Side-chain changes in a minibinder against a Symbiobacterium HPt domain-containing protein

The target is an HPt domain-containing protein from Symbiobacterium.

Target sequence: MRVVTSAPRQEMLWDERNLSRDQGKGAVLGYMFDSAEFAALREEYLQGARERAGRLREAVAALREGGPVDLRQLRQEVHKLRGSGGFYGFRALSAAAAAAEDALLMVLDGEQERDDHALADLVARVVAEIEAATL

Starting binder: SLLREIADAFEEYGGDDETVDDLQVVIDEFFAAPGLAEYHRRRFARIKRKHPNPVALEVIRLLEEDLEREEAEAAQ

The two are predicted to dock like this:
């Protein structure tokens, strides 16, 4: 973080900095989230997402071609993208991961009949959002 | 670091959009406004009542531990 531990002391004077927020944007909401440490963690998340995209593409192909797919493991993969995506500000990715996870859980819990093409389409959307976030 | 532990909690537990939004504000305020223990504790209590779910409870636990450590160091 450019100022993770040494943010200018004046920026720690919260009330003075917030006096200008009526002009649309307060520094309050961006203090930690603009830090170098946060940016590094976000980049680690994206790198992990790119690695997961490879496995997700293989799962999509297997679902479409009738190959073997471990649905419990697939659910775990999208679950991790869902929660962390929101934290790092990747809302489209998080939403796609949520849709895929919810569909996988319904099948795994026996509440919905397995439809491999529908599952493949949902997971493919997760891959597309990972690719969009990493450009 | 504290921020990495927080990030790990989100990865492990996840959270719905409302929980994530509310936690992001509390986390940012915690890092931005050191020394306001009573203010942060009131915010922590509100989060735990509104979002009694694993990610919120773990994130708040991490912030509370850090706040207590900071207070102990300031006392001696």
């Amino acid at each position: 973080m450019r100022v993770v531990t040494s943010a200018p002391r004046q920026e720690m004077l919260w009330d003075e900095r917030n006096l200008s927020r009526d002009q649309g944007k307060g520094a309050v909401l961006g203090y930690m989230f603009d830090s170098a440490e946060f940016a590094a963690l976000r980049e680690e998340y994206l790198q992990g997402a790119r690695e997961r995209a490879g496995r997700l593409r293989e799962a999509v192909a297997a679902l479409r071609e009738g190959g073997p797919v471990d649905l419990r493991q697939l659910r775990q993969e999208v679950h991790k993208l869902r929660g962390s995506g929101g934290f790092y500000g990747f809302r489209a990715l998080s939403a796609a991961a949520a849709a895929a996870e919810d569909a996988l859980l319904m099948v795994l819990d026996g509440e919905q009949e397995r439809d491999d093409h529908a599952l493949a389409d949902l997971v493919a959307r997760v891959v597309a959002e990972i690719e969009a976030a990493t450009l | 670091s504290l921020l990495r532990e927080i990030a790990d909690a989100f990865e492990e537990y996840g959270g719905d959009d409302e929980t994530v939004d509310d936690l992001q504000v509390v986390i940012d305020e915690f890092f931005a406004a050191p020394g306001l223990a009573e203010y942060h504790r009131r915010r922590f209590a509100r989060i735990k009542r509104k979002h009694p779910n694993p990610v919120a409870l773990e994130v708040i636990r991490l912030l509370e531990e850090d706040l207590e450590r900071e207070e102990a160091e300031a006392a001696q």

All structures and binding outcomes described here are computed predictions, not measurements.

Variant 1. Problem: Does changing the binder's proline 34 to arginine impair binding? Solution: No, predicted binding is left about the same. Neither side chain makes lasting contact with the target from this loop. The binder shifts and brings its Val25 against the target's Leu29, but to no clear benefit, so Pro34 stays.

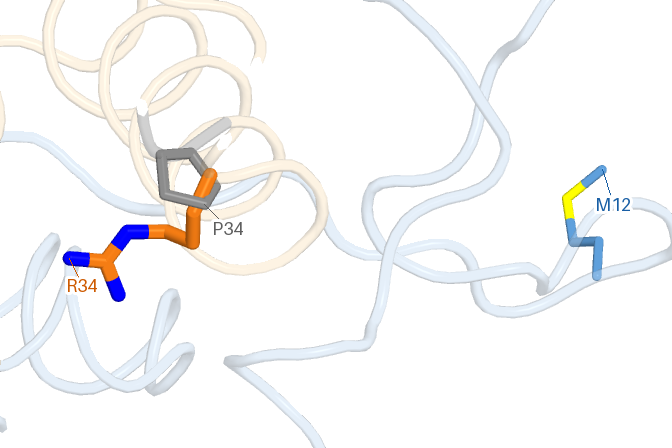
Proline 34 to arginine near the target's Met12, with the old side chain in gray, the new one in orange and the target in blue. Here and below, any dashes link polar atoms that lie close in one sampled model; a bond that most other predictions lack is treated as absent in the text.

Variant 2. Problem: Would dropping glutamine 24 to lysine from the panel mean missing an improvement on the starting design? Solution: No, predicted binding declines sharply. In helix 2, the binder's Gln24 rests against the target's Phe33 and hydrogen-bonds to the backbone of Gly86 and Phe87. The lysine variant cannot be placed reliably on the target, so its contacts offer no explanation. The starting design remains the best so far.

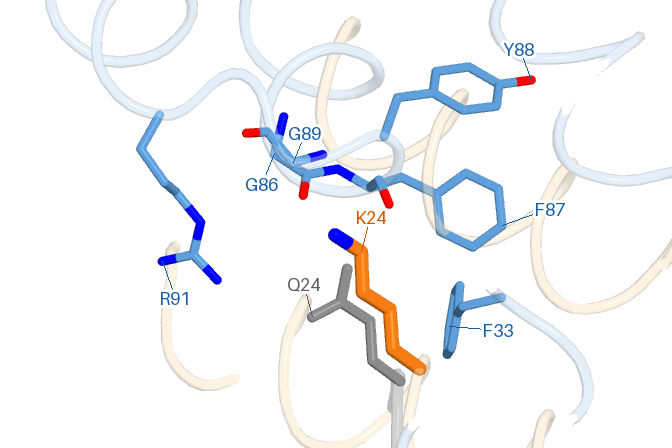
Glutamine 24 to lysine, overlaid on the earlier pose, with target residues including Phe33, Gly86 and Phe87.

Variant 3. Problem: Does glutamate 29 to tyrosine leave binding unchanged? Solution: Yes, it is predicted to be roughly unchanged. The binder moves, and this helix 2 position exchanges contact with the target's Trp14 for contact with Leu19. The trade appears even, and Glu29 stays.

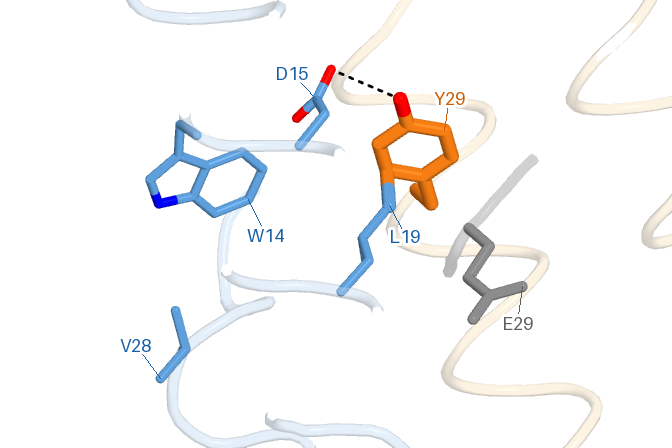
Glutamate 29 to tyrosine, with the target's Trp14, Asp15, Leu19 and Val28.

Variant 4. Problem: True or false: glutamate 12 to aspartate would favor binding. Solution: False; modelled binding is essentially unaffected. Glu12, in the binder's helix 1, only grazes the target's His79, whereas Asp12 forms a hydrogen bond to it involving the backbone. That bond brings no evident advantage, and the mutation is set aside.

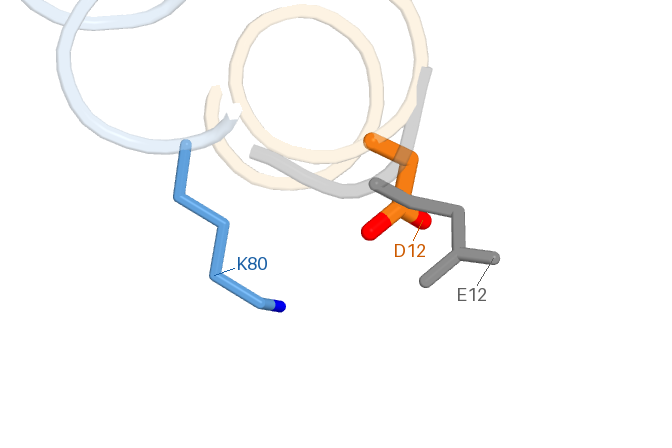
Glutamate 12 to aspartate, with the target's Lys80.

Variant 5. Problem: Is binding worse or better with aspartate 17 to glutamate? Solution: Neither; the prediction hardly changes. The binder's Asp17, in helix 2, scarcely reaches the target's Arg91. Glutamate is one carbon longer and forms a salt bridge with it as the binder repositions. The cost of drawing charges out of water may offset their attraction. Asp17 stays.

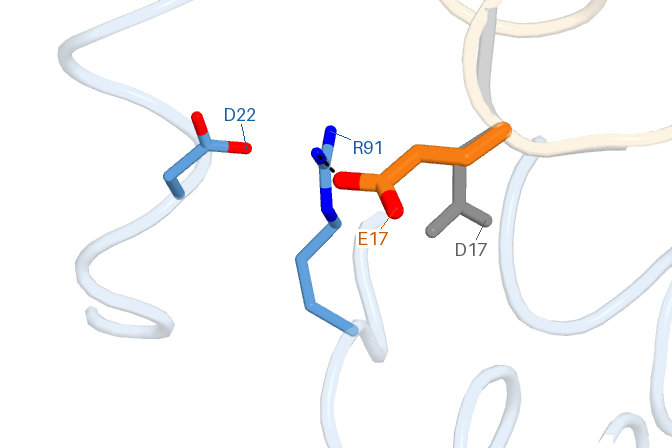
Aspartate 17 to glutamate, with the old binder overlaid on the new pose beside the target's Asp22 and Arg91.

Variant 6. Problem: Could arginine 46 to glutamate boost binding? Solution: Yes, it is predicted to do so. Neither residue keeps any contact with the target from helix 3, so direct contacts do not explain the gain. The binder settles differently, perhaps because reversing a charge alters its internal or long-range electrostatics. Glu46 is carried forward in the best design so far.

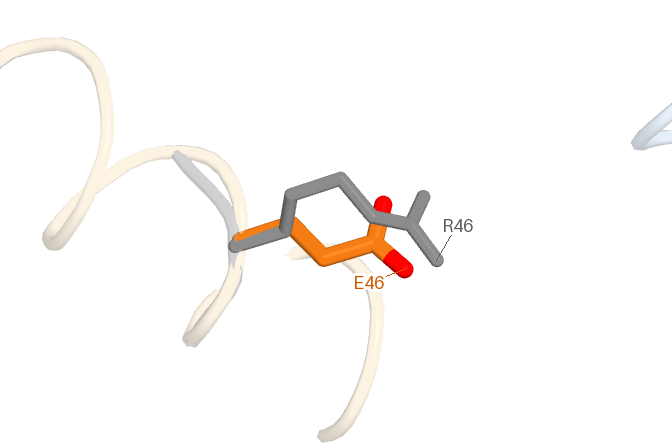
Arginine 46 to glutamate, with the old binder overlaid on the new pose and no target residue near enough to show.

Variant 7. Problem: Does serine 1 to tyrosine impair binding? Solution: Yes, predicted binding is impaired. At the binder's tip, Ser1 hydrogen-bonds to the target's Glu37, which the bulky tyrosine merely brushes. The binder also shifts, separating its Gln24 from the target's Leu29. Both losses may contribute, and Ser1 stays.

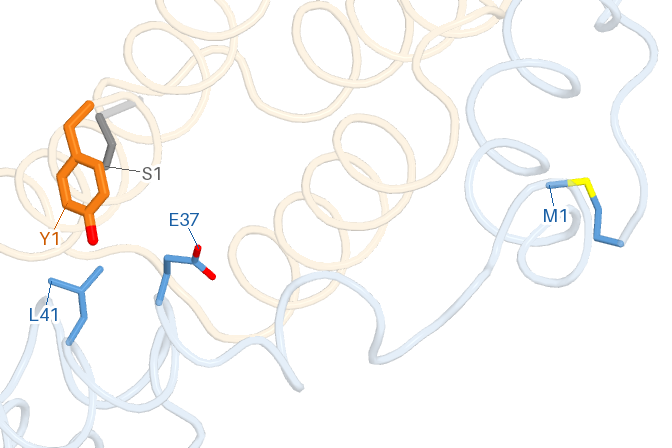
Serine 1 to tyrosine, with the target's Met1, Glu37 and Leu41.

Variant 8. Problem: With Glu46 now in the binder, would skipping glutamine 24 to lysine mean missing a better design? Solution: Yes, keep it; predicted binding improves. Lys24 retains contact with the target's Leu29 and Phe33 and a hydrogen bond to the Phe87 backbone. It loses the bond to Gly86 but adds packing against Phe87. The binder's Ile27 also gains contact with the target's Phe33, as do its Ala32 and Ala33 with the target's Trp14. Lysine's long hydrocarbon stem and hydrogen-donating tip plausibly suit this site. Since the same mutation fares badly in variant 2, the benefit seems to depend on Glu46, perhaps through the binder's altered placement. Lys24 is carried forward.

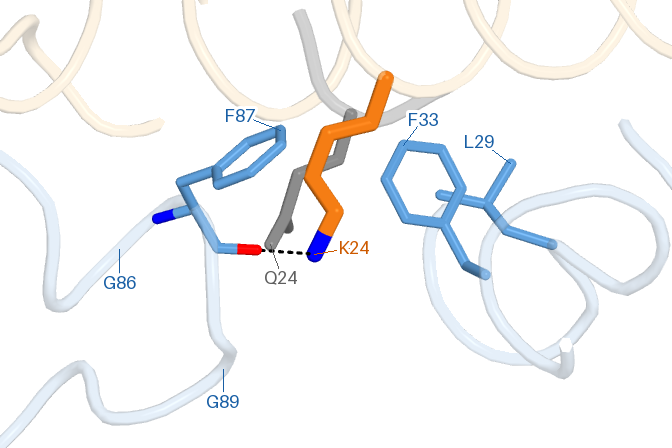
Glutamine 24 to lysine, with the target's Leu29, Phe33, Gly86, Phe87 and Gly89.

Variant 9. Problem: Does phenylalanine 31 to isoleucine leave binding unchanged? Solution: No, computed binding goes down. The binder's Phe31, in helix 2, lies against both Tyr31 and Met32 of the target, while isoleucine reaches only Met32. The smaller, branched side chain probably cannot span the surface that the ring covers. Phe31 stays.

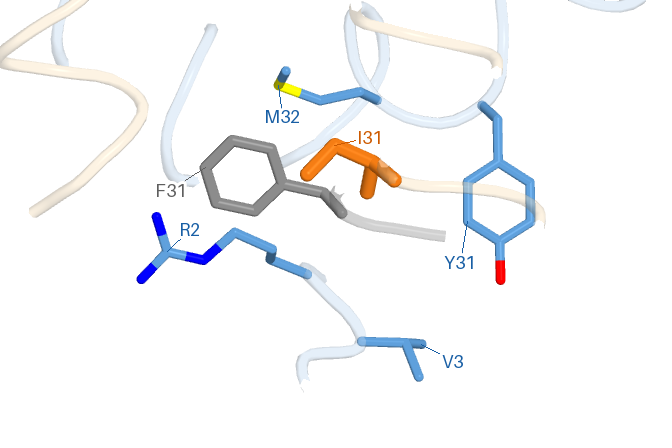
Phenylalanine 31 to isoleucine, with the target's Arg2, Val3, Tyr31 and Met32.

Variant 10. Problem: True or false: in the best design so far, which carries Lys24 and Glu46, aspartate 17 to glutamate would favor binding. Solution: False; predicted binding stays about level. The binder's Asp17 now lies against the target's Arg91 and forms a salt bridge with it, and glutamate does the same. Added packing between the binder's Glu11 and the target's Lys80 makes little apparent difference. Asp17 stays.

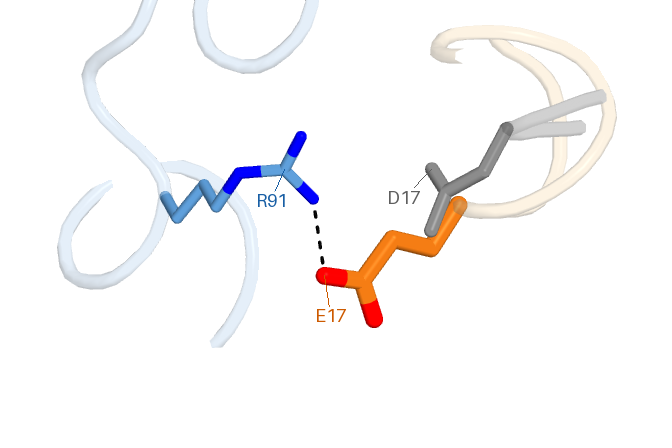
Aspartate 17 to glutamate, with the target's Arg91.

Variant 11. Problem: Is binding worse or better with phenylalanine 31 to tyrosine? Solution: Far worse, according to the prediction. Tyrosine adds only a hydroxyl to the ring that meets the target's Tyr31 and Met32. That polar group might be crowded or buried without a partner, but this is a guess, because no trustworthy arrangement of the complex emerges. The binder keeps Phe31.

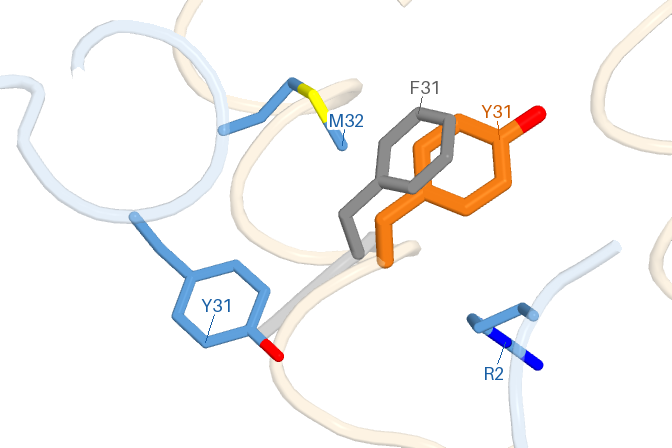
Phenylalanine 31 to tyrosine, overlaid on the earlier pose, with the target's Arg2, Tyr31 and Met32.

Variant 12. Problem: Could aspartate 28 to isoleucine strengthen binding? Solution: No, it is expected to weaken binding greatly. From helix 2, the binder's Asp28 hydrogen-bonds to the target's backbone at Gly30, Tyr31 and Met32, and nestles against Leu29, Tyr31 and Phe33. Isoleucine keeps only the Leu29 and Phe33 contacts. The carboxylate probably anchors a run of backbone NH groups, which a hydrocarbon cannot do. New packing of the binder's Glu11 against the target's Lys80 does not compensate, and Asp28 stays.

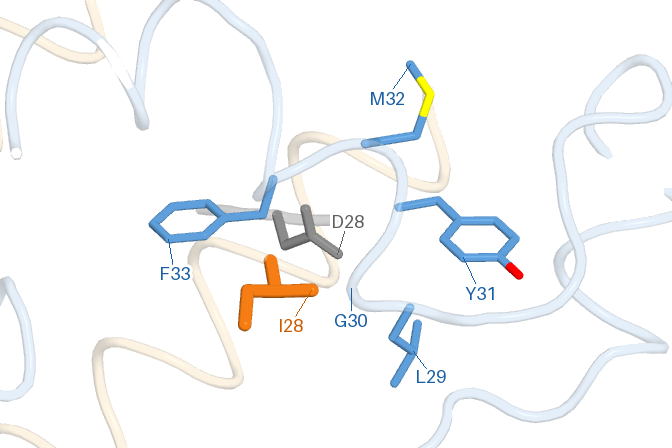
Aspartate 28 to isoleucine, with the target's Leu29 through Phe33.

Variant 13. Problem: Does glutamate 11 to asparagine impair binding? Solution: No, it improves predicted binding. This helix 1 position trades a salt bridge with the target's Lys80 for a hydrogen bond from the shorter, neutral amide to Tyr88. The binder resettles, and its Gly15 gains backbone hydrogen bonds to the target's His79 and Gly83. Its Asp17 and Asp21 lose their links to the target's Arg91, with Asp17 pairing with the target's Arg82 instead. The gain may reflect this whole rearrangement more than any single bond. Asn11 joins the best design so far.

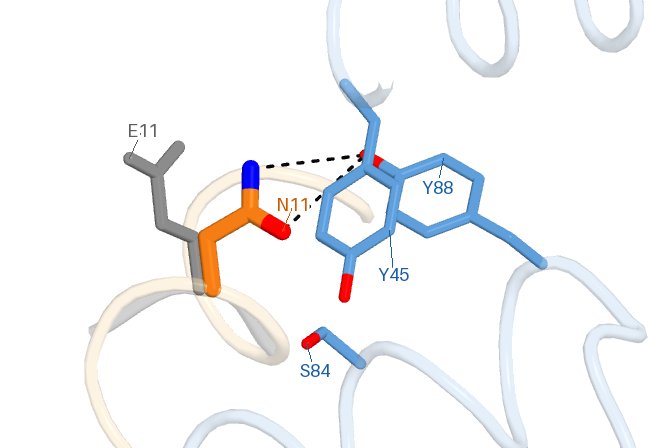
Glutamate 11 to asparagine, with the old binder overlaid on the new pose beside the target's Tyr45, Ser84 and Tyr88.

Variant 14. Problem: Would dropping alanine 32 to lysine mean missing a better binder? Solution: No, it is predicted to bind about the same. Either side chain leans on the target's Tyr31 from helix 2, and lysine's extra length and charge find no new partner. Ala32 stays.

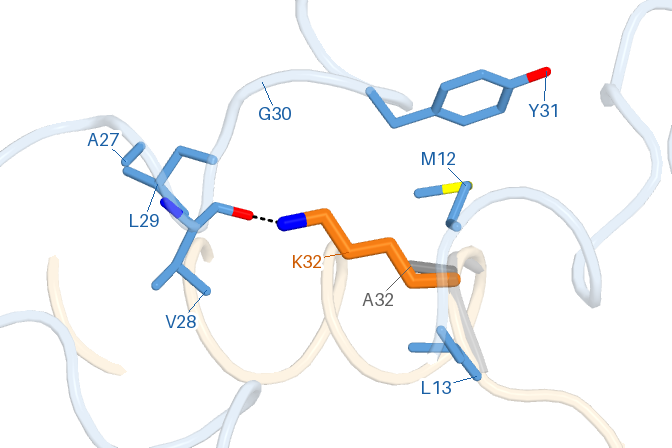
Alanine 32 to lysine, with the old binder overlaid on the new pose near target residues including Met12, Val28 and Tyr31.

Variant 15. Problem: Does aspartate 21 to tyrosine leave binding unchanged? Solution: Yes, modelled binding is much the same. The binder's Asp21, in helix 2, now has no regular partner on the target. Tyrosine reaches the target's Arg21, but the binder's Arg43 also comes near that positive charge. Repulsion may cancel the added packing, and Asp21 stays.

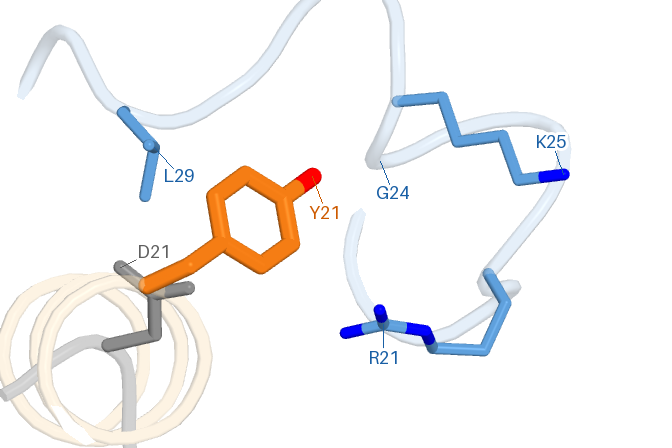
Aspartate 21 to tyrosine, with the target's Arg21, Gly24, Lys25 and Leu29.

Variant 16. Problem: True or false: relative to the best design so far, lysine 24 to methionine would favor binding. Solution: False; it is predicted to disfavor binding. Methionine preserves packing against the target's Phe33 and Phe87 but cannot donate the hydrogen bonds that Lys24 now makes to the Gly86 and Phe87 backbone. The binder's Asp28 also loses its bond to the target's Gly30. Nonpolar contact alone seems insufficient here, so Lys24 stays.

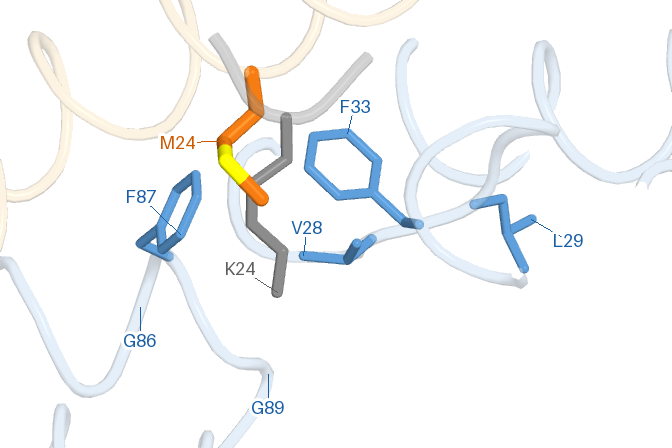
Lysine 24 to methionine, with target residues including Phe33, Gly86 and Phe87.

The best design overall is variant 13, which combines arginine 46 to glutamate, glutamine 24 to lysine and glutamate 11 to asparagine. It is predicted to bind far better than the starting design, and its interface is modelled with confidence.

Final binder: SLLREIADAFNEYGGDDETVDDLKVVIDEFFAAPGLAEYHRRRFAEIKRKHPNPVALEVIRLLEEDLEREEAEAAQ

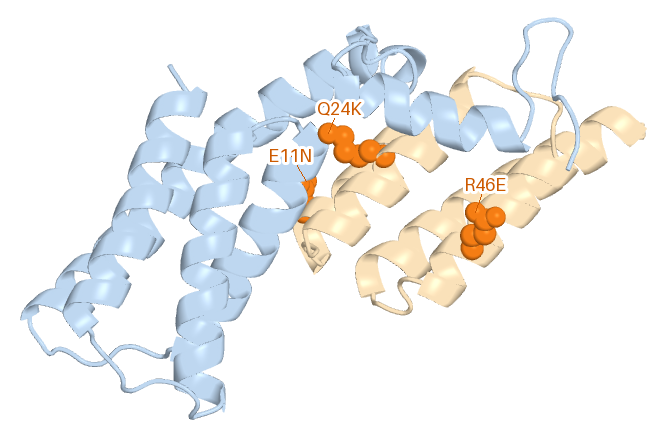
The whole final complex, with the target in pale blue, the binder in pale orange and the side chains that differ from the start as orange spheres.

The predictions favor a binder whose helix 2 grips the target from Leu29 to Phe33, with aspartate at position 28 bonding to the backbone and phenylalanine at 31 covering the target's Tyr31 and Met32. Position 24 does best with a long hydrogen-bond donor directed at the target's Gly86 and Phe87 backbone, although lysine beats glutamine only with glutamate at 46, outside the interface.

In helix 1, they favor asparagine at 11, facing the target's Tyr88, and serine at 1, facing its Glu37. The binder's Leu3 fills a largely nonpolar patch, its Arg4 pairs with the target's Glu44, and its Ile6, Ala7 and Phe10 gather around the target's Phe87, though no variant tests these residues.

The predictions argue against isoleucine at 28, methionine at 24, tyrosine at 1, and either isoleucine or tyrosine at 31. The mutations tried at 12, 17, 21, 29, 32 and 34 make little computed difference, even when they add a contact.